# Side-chain swaps in a minibinder against a DUF6894 family protein

The chosen site on a DUF6894 family protein from uncultured Sphingomonas sp. posed a problem of mixed chemistry. Nonpolar side chains from a strand and a helix lay beside loops rich in acidic residues, so a binder had to cover a greasy surface while accommodating the charges around it.

The target sequence, possibly one domain of the protein, was: MARFYFHLLERGPTFEDHDGIELIDLDAARQQAICSASAVIGAELESGELCVGCRVDITNIAGKTFATVPIKETVKIDAGLRD

The starting design, a 90-residue minibinder, was: QPEAELLAEFEDGRTVRLFIRDGRVTARVRRGDRVEEETRRIPPNRDRSLHRFDLGGTFFLAALSRESPDSNRYEVRPYFNEDPRVRIVQ

Predicted structure:
Amino acid sequence: MARFYFHLLERGPTFEDHDGIELIDLDAARQQAICSASAVIGAELESGELCVGCRVDITNIAGKTFATVPIKETVKIDAGLRD
Amino acid sequence: QPEAELLAEFEDGRTVRLFIRDGRVTARVRRGDRVEEETRRIPPNRDRSLHRFDLGGTFFLAALSRESPDSNRYEVRPYFNEDPRVRIVQ
Repeated sequence: MARFYFHLLERGPTFEDHDGIELIDLDAARQQAICSASAVIGAELESGELCVGCRVDITNIAGKTFATVPIKETVKIDAGLRD
Repeated sequence: QPEAELLAEFEDGRTVRLFIRDGRVTARVRRGDRVEEETRRIPPNRDRSLHRFDLGGTFFLAALSRESPDSNRYEVRPYFNEDPRVRIVQ
């Protein structure tokens, strides 16, 4: 059990998470970050803007980064049959 | 008098509203007669903050940007995992 913080880094500003959430481990934190990234990429695709460098950073309260989830990782491309 | 701003309405009738007052952001999710609310503190010395809400069966992010360093007004950009029927952006 640890508190993880999920920051959204976009093309310029960082939207910092100062609330955090208690989660069992880093694997759980990665799942949360994927949920966040999916929400962001959905809005970007709808608007026609794609931020290649945007990501969700997972940190502790001191700001140490444990993992990074790029927004583009939440897009699944079905190879072979349709694109 | 600040009123709750409608952010989204979904096909199943859920509505998501957000309001900001006294340095706090509150999300309200309504499903028929059921209402759930959660509140987060907005960091007073940051222009930008991200707030995660997962209540009433609804997950979303609210990205808040202060309009200027001296303003108590915020631009709100919502992000949802599912496509709402109606999305309202401040």

All structures were computed, and every change in binding reflects a model's assessment of the predicted interface rather than a measurement. Each mutant was built on the best design so far and compared with it.

## L61->T

Binder L61, on a strand, packed against S36 of the target helix. For L61->T, the model expected binding to fall sharply, and the swap was discarded. Threonine made no steady contact. Binder F59 also lost target C35 and S36, and binder H51 its hydrogen bond to target D19, although binder R48 gained loop contacts. The shorter, more polar side chain probably left the helix poorly supported.

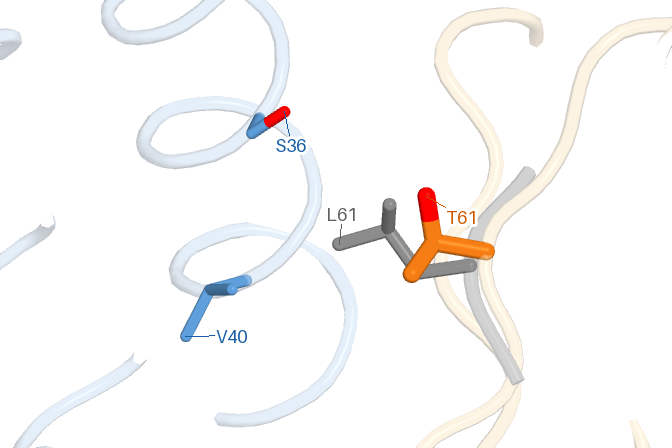
L61->T with target S36 and V40, showing the old side chain in gray, the new one in orange and target residues in blue. Only one of the repeated predictions is pictured each time, with dashes for its possible hydrogen bonds; only those that persist from model to model count as bonds in the text.

## L64->M

The binder's strand residue L64 only grazed target F15. For binding to the target, L64->M was predicted to be neutral, and it was not retained. Methionine was equally peripheral, which probably explained the indifference.

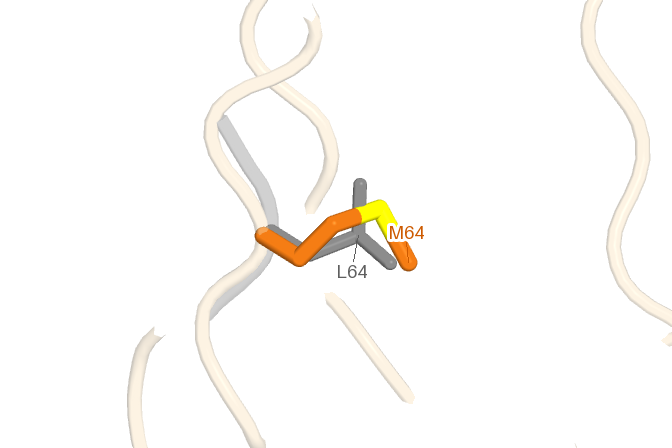
L64->M, with no target residue near enough to be drawn.

## L61->Y/Y79->F

Binder L61 rested on target S36, while Y79, on the next strand, covered target L8, A39, V40 and A43 and hydrogen-bonded to E10. Per the model, L61->Y/Y79->F probably impaired recognition severely, and the pair was dropped. F79 kept the packing but lacked the hydrogen bond, while Y61 packed against and hydrogen-bonded to target S36. Binder L50 lost target L8, and binder F59 lost S36. The larger ring at 61 may have crowded the interface, but neither swap was isolated.

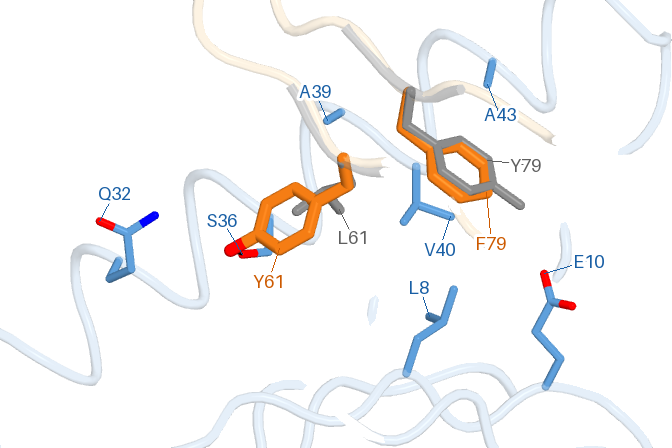
L61->Y/Y79->F with target L8, E10, S36, A39, V40 and A43.

## R40->H

The binder's strand residue R40 lay against target D19 and formed a salt bridge with it. The predicted verdict on R40->H was neutral for binding, so arginine stayed. Histidine preserved the packing without the salt bridge, suggesting that this charge pair contributed little.

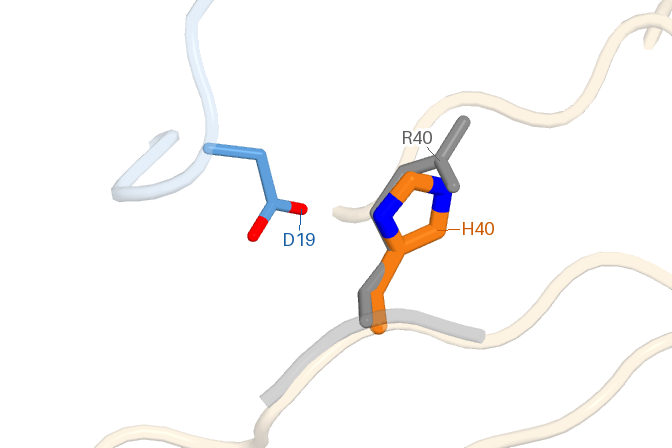
R40->H with target D19.

## L50->Y/N81->K

Binder L50 packed against target L8 and F15, and its strand backbone hydrogen-bonded to that of E16; the binder's loop residue N81 touched target A39. For L50->Y/N81->K, the model expected binding to fall steeply, and both swaps were rejected. The mutant could not be placed reliably on the target. Tyrosine may have been too large for the leucine's space, though the lysine could also have contributed.

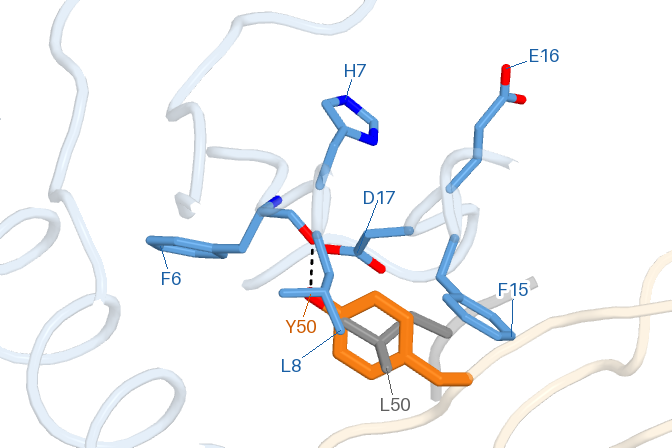
L50->Y with target F6, L8, F15, E16 and D17.

## F59->P/A63->V

On one binder strand, F59 covered target C35 and S36, and A63 met target F15. For binding, F59->P/A63->V was predicted to be detrimental and was not kept. Valine still met F15, but proline made no lasting contact, and binder Y79 lost target L8 and E10. Proline lacks a backbone NH and may have distorted the strand, although valine's added bulk could not be excluded as a cause.

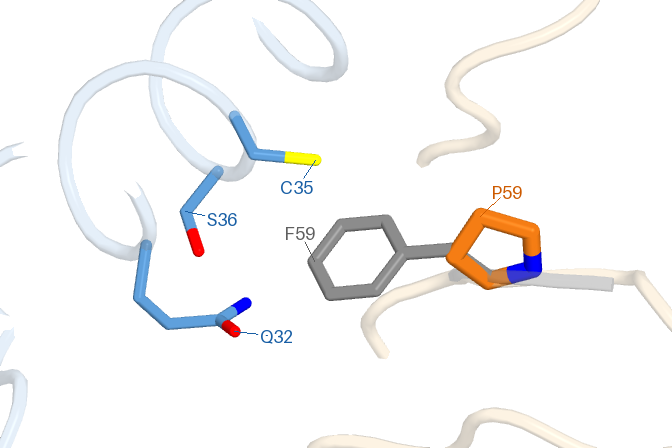
F59->P with target Q32, C35 and S36.

## L61->K/R87->K

Binder L61 contacted target S36, and the binder's strand residue R87 formed a salt bridge with target E46. Per the model, L61->K/R87->K probably weakened recognition greatly, and the mutant was abandoned. No reliable arrangement of the complex emerged. Lysine retained the charge at 87 but introduced one at 61, beside a largely nonpolar helix face, making the latter the likelier, unproven cause.

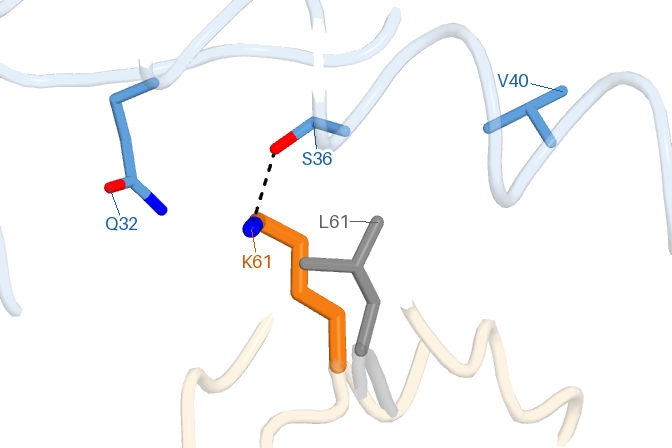
L61->K with target Q32, S36 and V40.

## F59->N

The ring of binder F59 lay over target C35 and S36. F59->N was judged neutral for predicted binding and was not adopted. Asparagine had no persistent contact, but binder R48 and N81 gained hydrogen bonds to the backbone of target P13 and C35, respectively, and binder R52 reached target Q32. The ring thus appeared dispensable, so its loss alone was unlikely to explain the result of F59->P/A63->V.

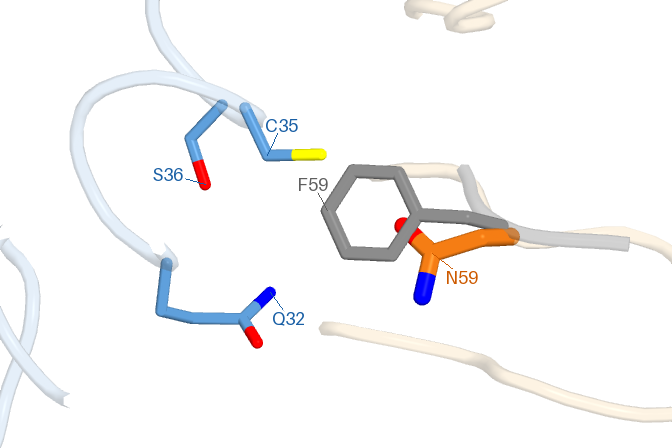
F59->N with target Q32, C35 and S36.

## L50->N/R52->T

Binder L50 covered target L8 and F15. Along the same strand, R52 packed on target F6 and I21, formed a salt bridge with D17 and hydrogen-bonded to the G20 backbone. For L50->N/R52->T, the model expected binding to fall, and the pair was set aside.

N50 kept target F15 and the E16 backbone pairing and hydrogen-bonded to the F6 backbone, but lost L8. T52 kept its packing and hydrogen-bonded to target D17, without the salt bridge or the G20 bond. Binder F59 left the helix, and Y79 lost target A43. New polar contacts apparently did not repay these losses, which could not be assigned to either swap alone.

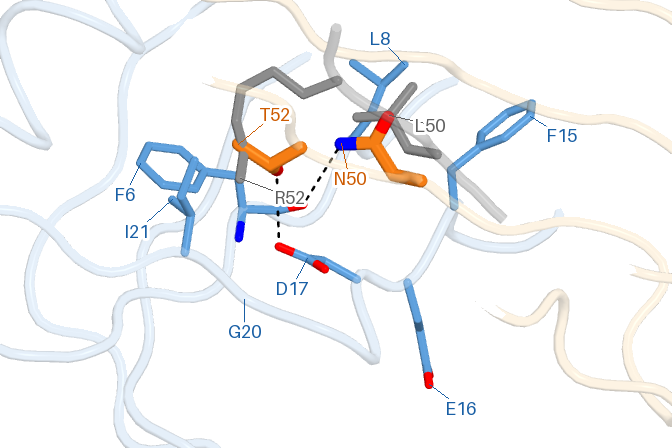
L50->N/R52->T with target F6, L8, F15, E16, D17, G20 and I21.

## R48->W

The binder's strand residue R48 lay along P13 and F15 of a target loop. For binding, R48->W was predicted to be strongly detrimental, so arginine remained. The model found no convincing docked structure. A rigid indole may have been unable to follow the loop as the flexible arginine did, and the swap also removed a positive charge near an acidic surface.

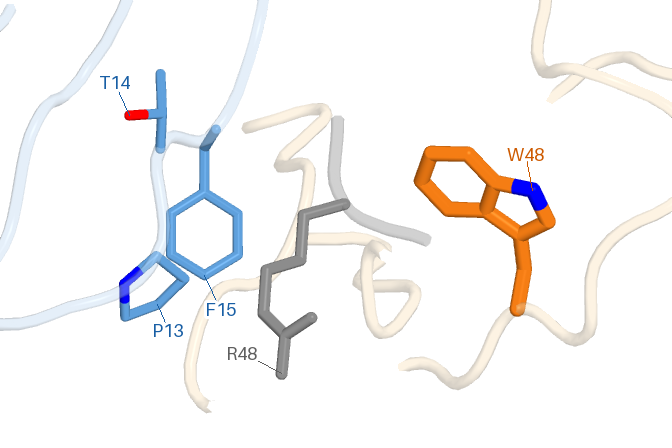
R48->W, laid onto the earlier design's pose, with target P13, T14 and F15.

## Y79->M

Binder Y79 packed against target L8, A39, V40 and A43 and hydrogen-bonded to E10. Per the model, Y79->M probably enhanced recognition, and this mutant became the best design so far. Methionine kept the packing without the hydrogen bond. Binder L61 now reached target A39, binder N81 reached S38, and binder R48 hydrogen-bonded to the P13 backbone. A slimmer, flexible side chain may have let the binder settle more closely against the helix.

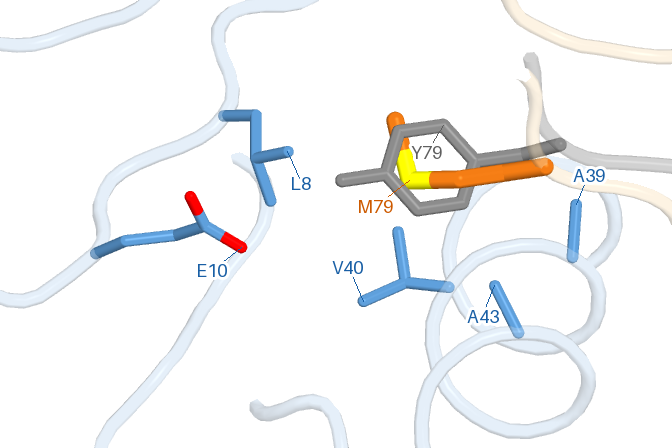
Y79->M with target L8, E10, A39, V40 and A43.

## L61->V/L64->F

With M79 in place, binder L61 touched target S36 and A39, while L64 skimmed target F15. The predicted verdict on L61->V/L64->F was destabilizing for binding, and neither swap was kept. F64 remained marginal, and V61 reached only S36. Binder M79 lost target L8, and binder R48 its bond to the P13 backbone. Valine's shorter reach was a plausible cause, echoing threonine, though it was not tested alone.

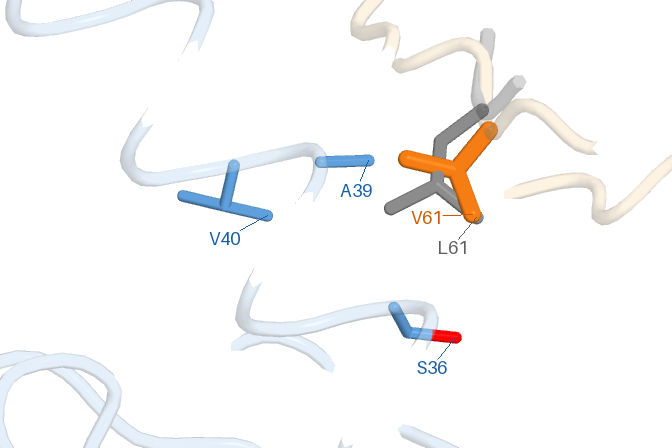
L61->V with target S36, A39 and V40.

## D83->A

The binder's loop residue D83 sat near the like charge of target E46. For D83->A, the model expected binding to hold, and the swap was not taken forward on its own. Alanine hardly touched E46, and binder R48 lost its hydrogen bond to target P13. Any relief of repulsion was apparently small or offset.

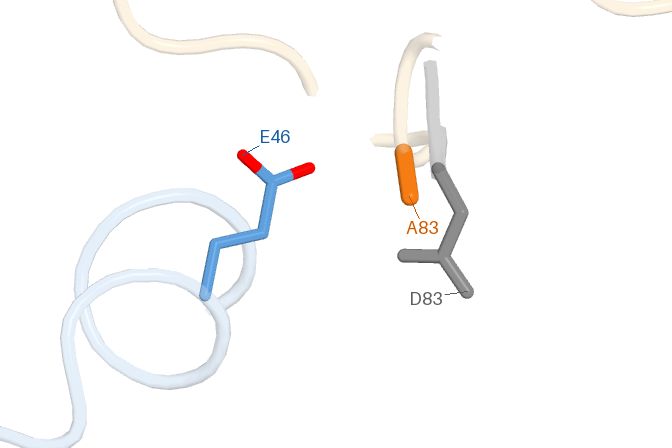
D83->A with target E46.

## N81->P/D83->A

In the same binder loop, N81 packed against target S38 and A39, and D83 still faced target E46. For binding, N81->P/D83->A was predicted to be beneficial, and both swaps joined M79 in the best design so far. Proline kept the helix contacts and A83 now packed against E46, although binder R48 again lost its bond to target P13. Since D83->A alone had been neutral, the change at 81 appeared to matter, perhaps by reshaping the loop; whether it needed the alanine was untested.

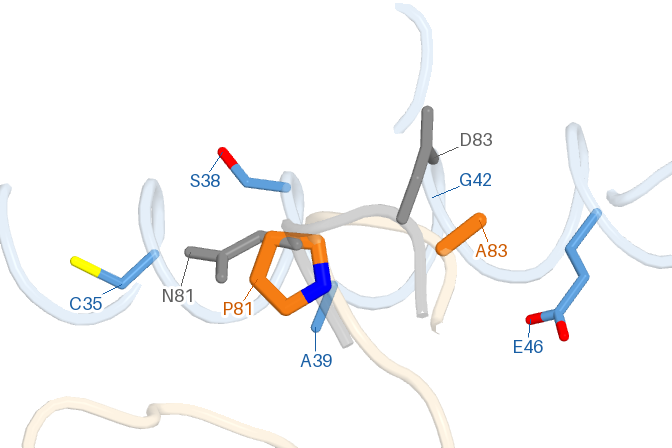
N81->P/D83->A with target C35, S38, A39, G42 and E46.

## L50->I/F80->V

Binder L50 lay against target L8 and F15, while the binder's loop residue F80 only brushed target A39, G42 and A43. Per the model, L50->I/F80->V probably impaired recognition, and the pair was discarded. Isoleucine kept the leucine's contacts and added target D17, valine remained peripheral, and binder R52 gained packing on target Q32. These contacts did not explain the decline.

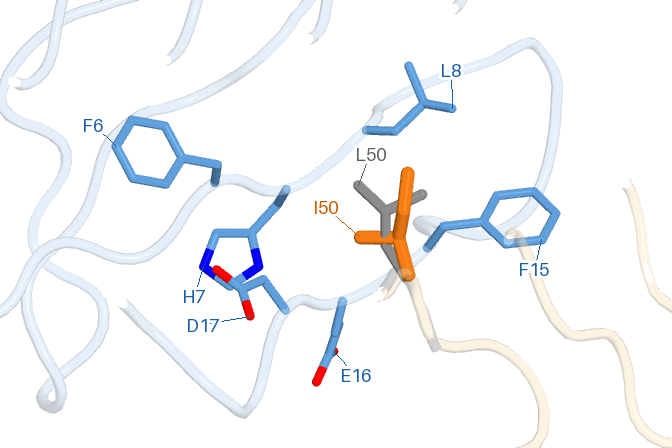
L50->I with target F6, L8, F15, E16 and D17.

## R46->Q/P81->K

The binder's loop residue R46 formed a salt bridge with target E16 and packed on H18, while binder P81 rested on target S38 and A39. R46->Q/P81->K was judged neutral for predicted binding and was not retained. Glutamine kept only H18, and lysine added target C35 to the proline's contacts. Binder R52 exchanged its hydrogen bond to target Q32 for contacts with D17, G20 and I21. Gains and losses may have balanced. The tolerance of lysine here also cast suspicion on tyrosine in L50->Y/N81->K, although the backgrounds differed.

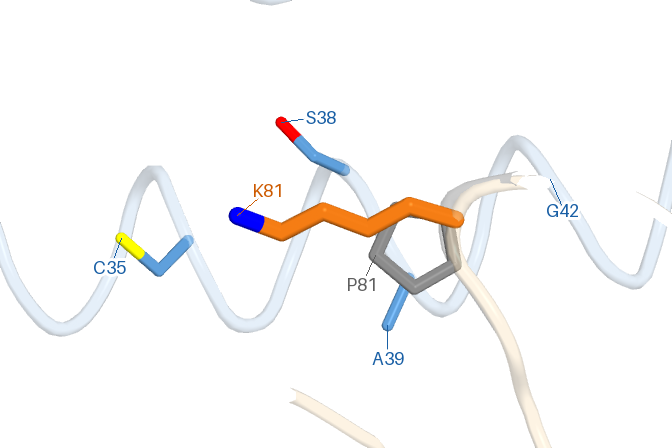
P81->K with target C35, S38, A39 and G42.

## The resulting design

The best design overall carried Y79->M/N81->P/D83->A. Its interface was modelled with confidence, and its predicted binding was far better than that of the starting design.

Its sequence was: QPEAELLAEFEDGRTVRLFIRDGRVTARVRRGDRVEEETRRIPPNRDRSLHRFDLGGTFFLAALSRESPDSNRYEVRPMFPEAPRVRIVQ

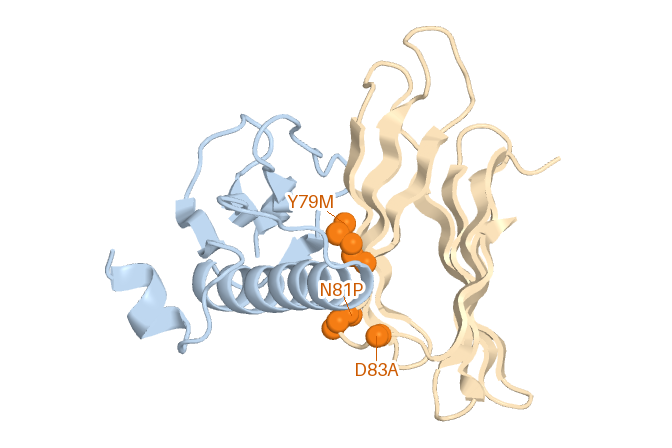
The final complex, with the target in pale blue, the binder in pale orange and side chains differing from the start as orange spheres.

## What the target asked of a binder

The predictions favored close nonpolar packing over target L8, F15 and the helix face from S36 to A43. Binder positions 50, 61 and 79 appeared to carry this core, with leucine preferred at 50 and 61 and flexible methionine at 79. Arginine suited binder position 48, along target P13 and F15. In the binder loop beside the helix, proline at 81 with alanine at 83 was favored, although lysine at 81 was tolerated alongside R46->Q.

At the rim, binder R46, R77 and R87 paired with target E16, E10 and E46, but their individual worth was not established. The salt bridge from binder R40 and the ring of F59 appeared expendable, and position 64 accepted methionine.

The predictions argued most directly against threonine at binder position 61 and tryptophan at 48. On the weaker evidence of paired swaps, they also discouraged aromatic, charged or shorter residues at 61, tyrosine, asparagine or isoleucine at 50, and proline within the strand at 59.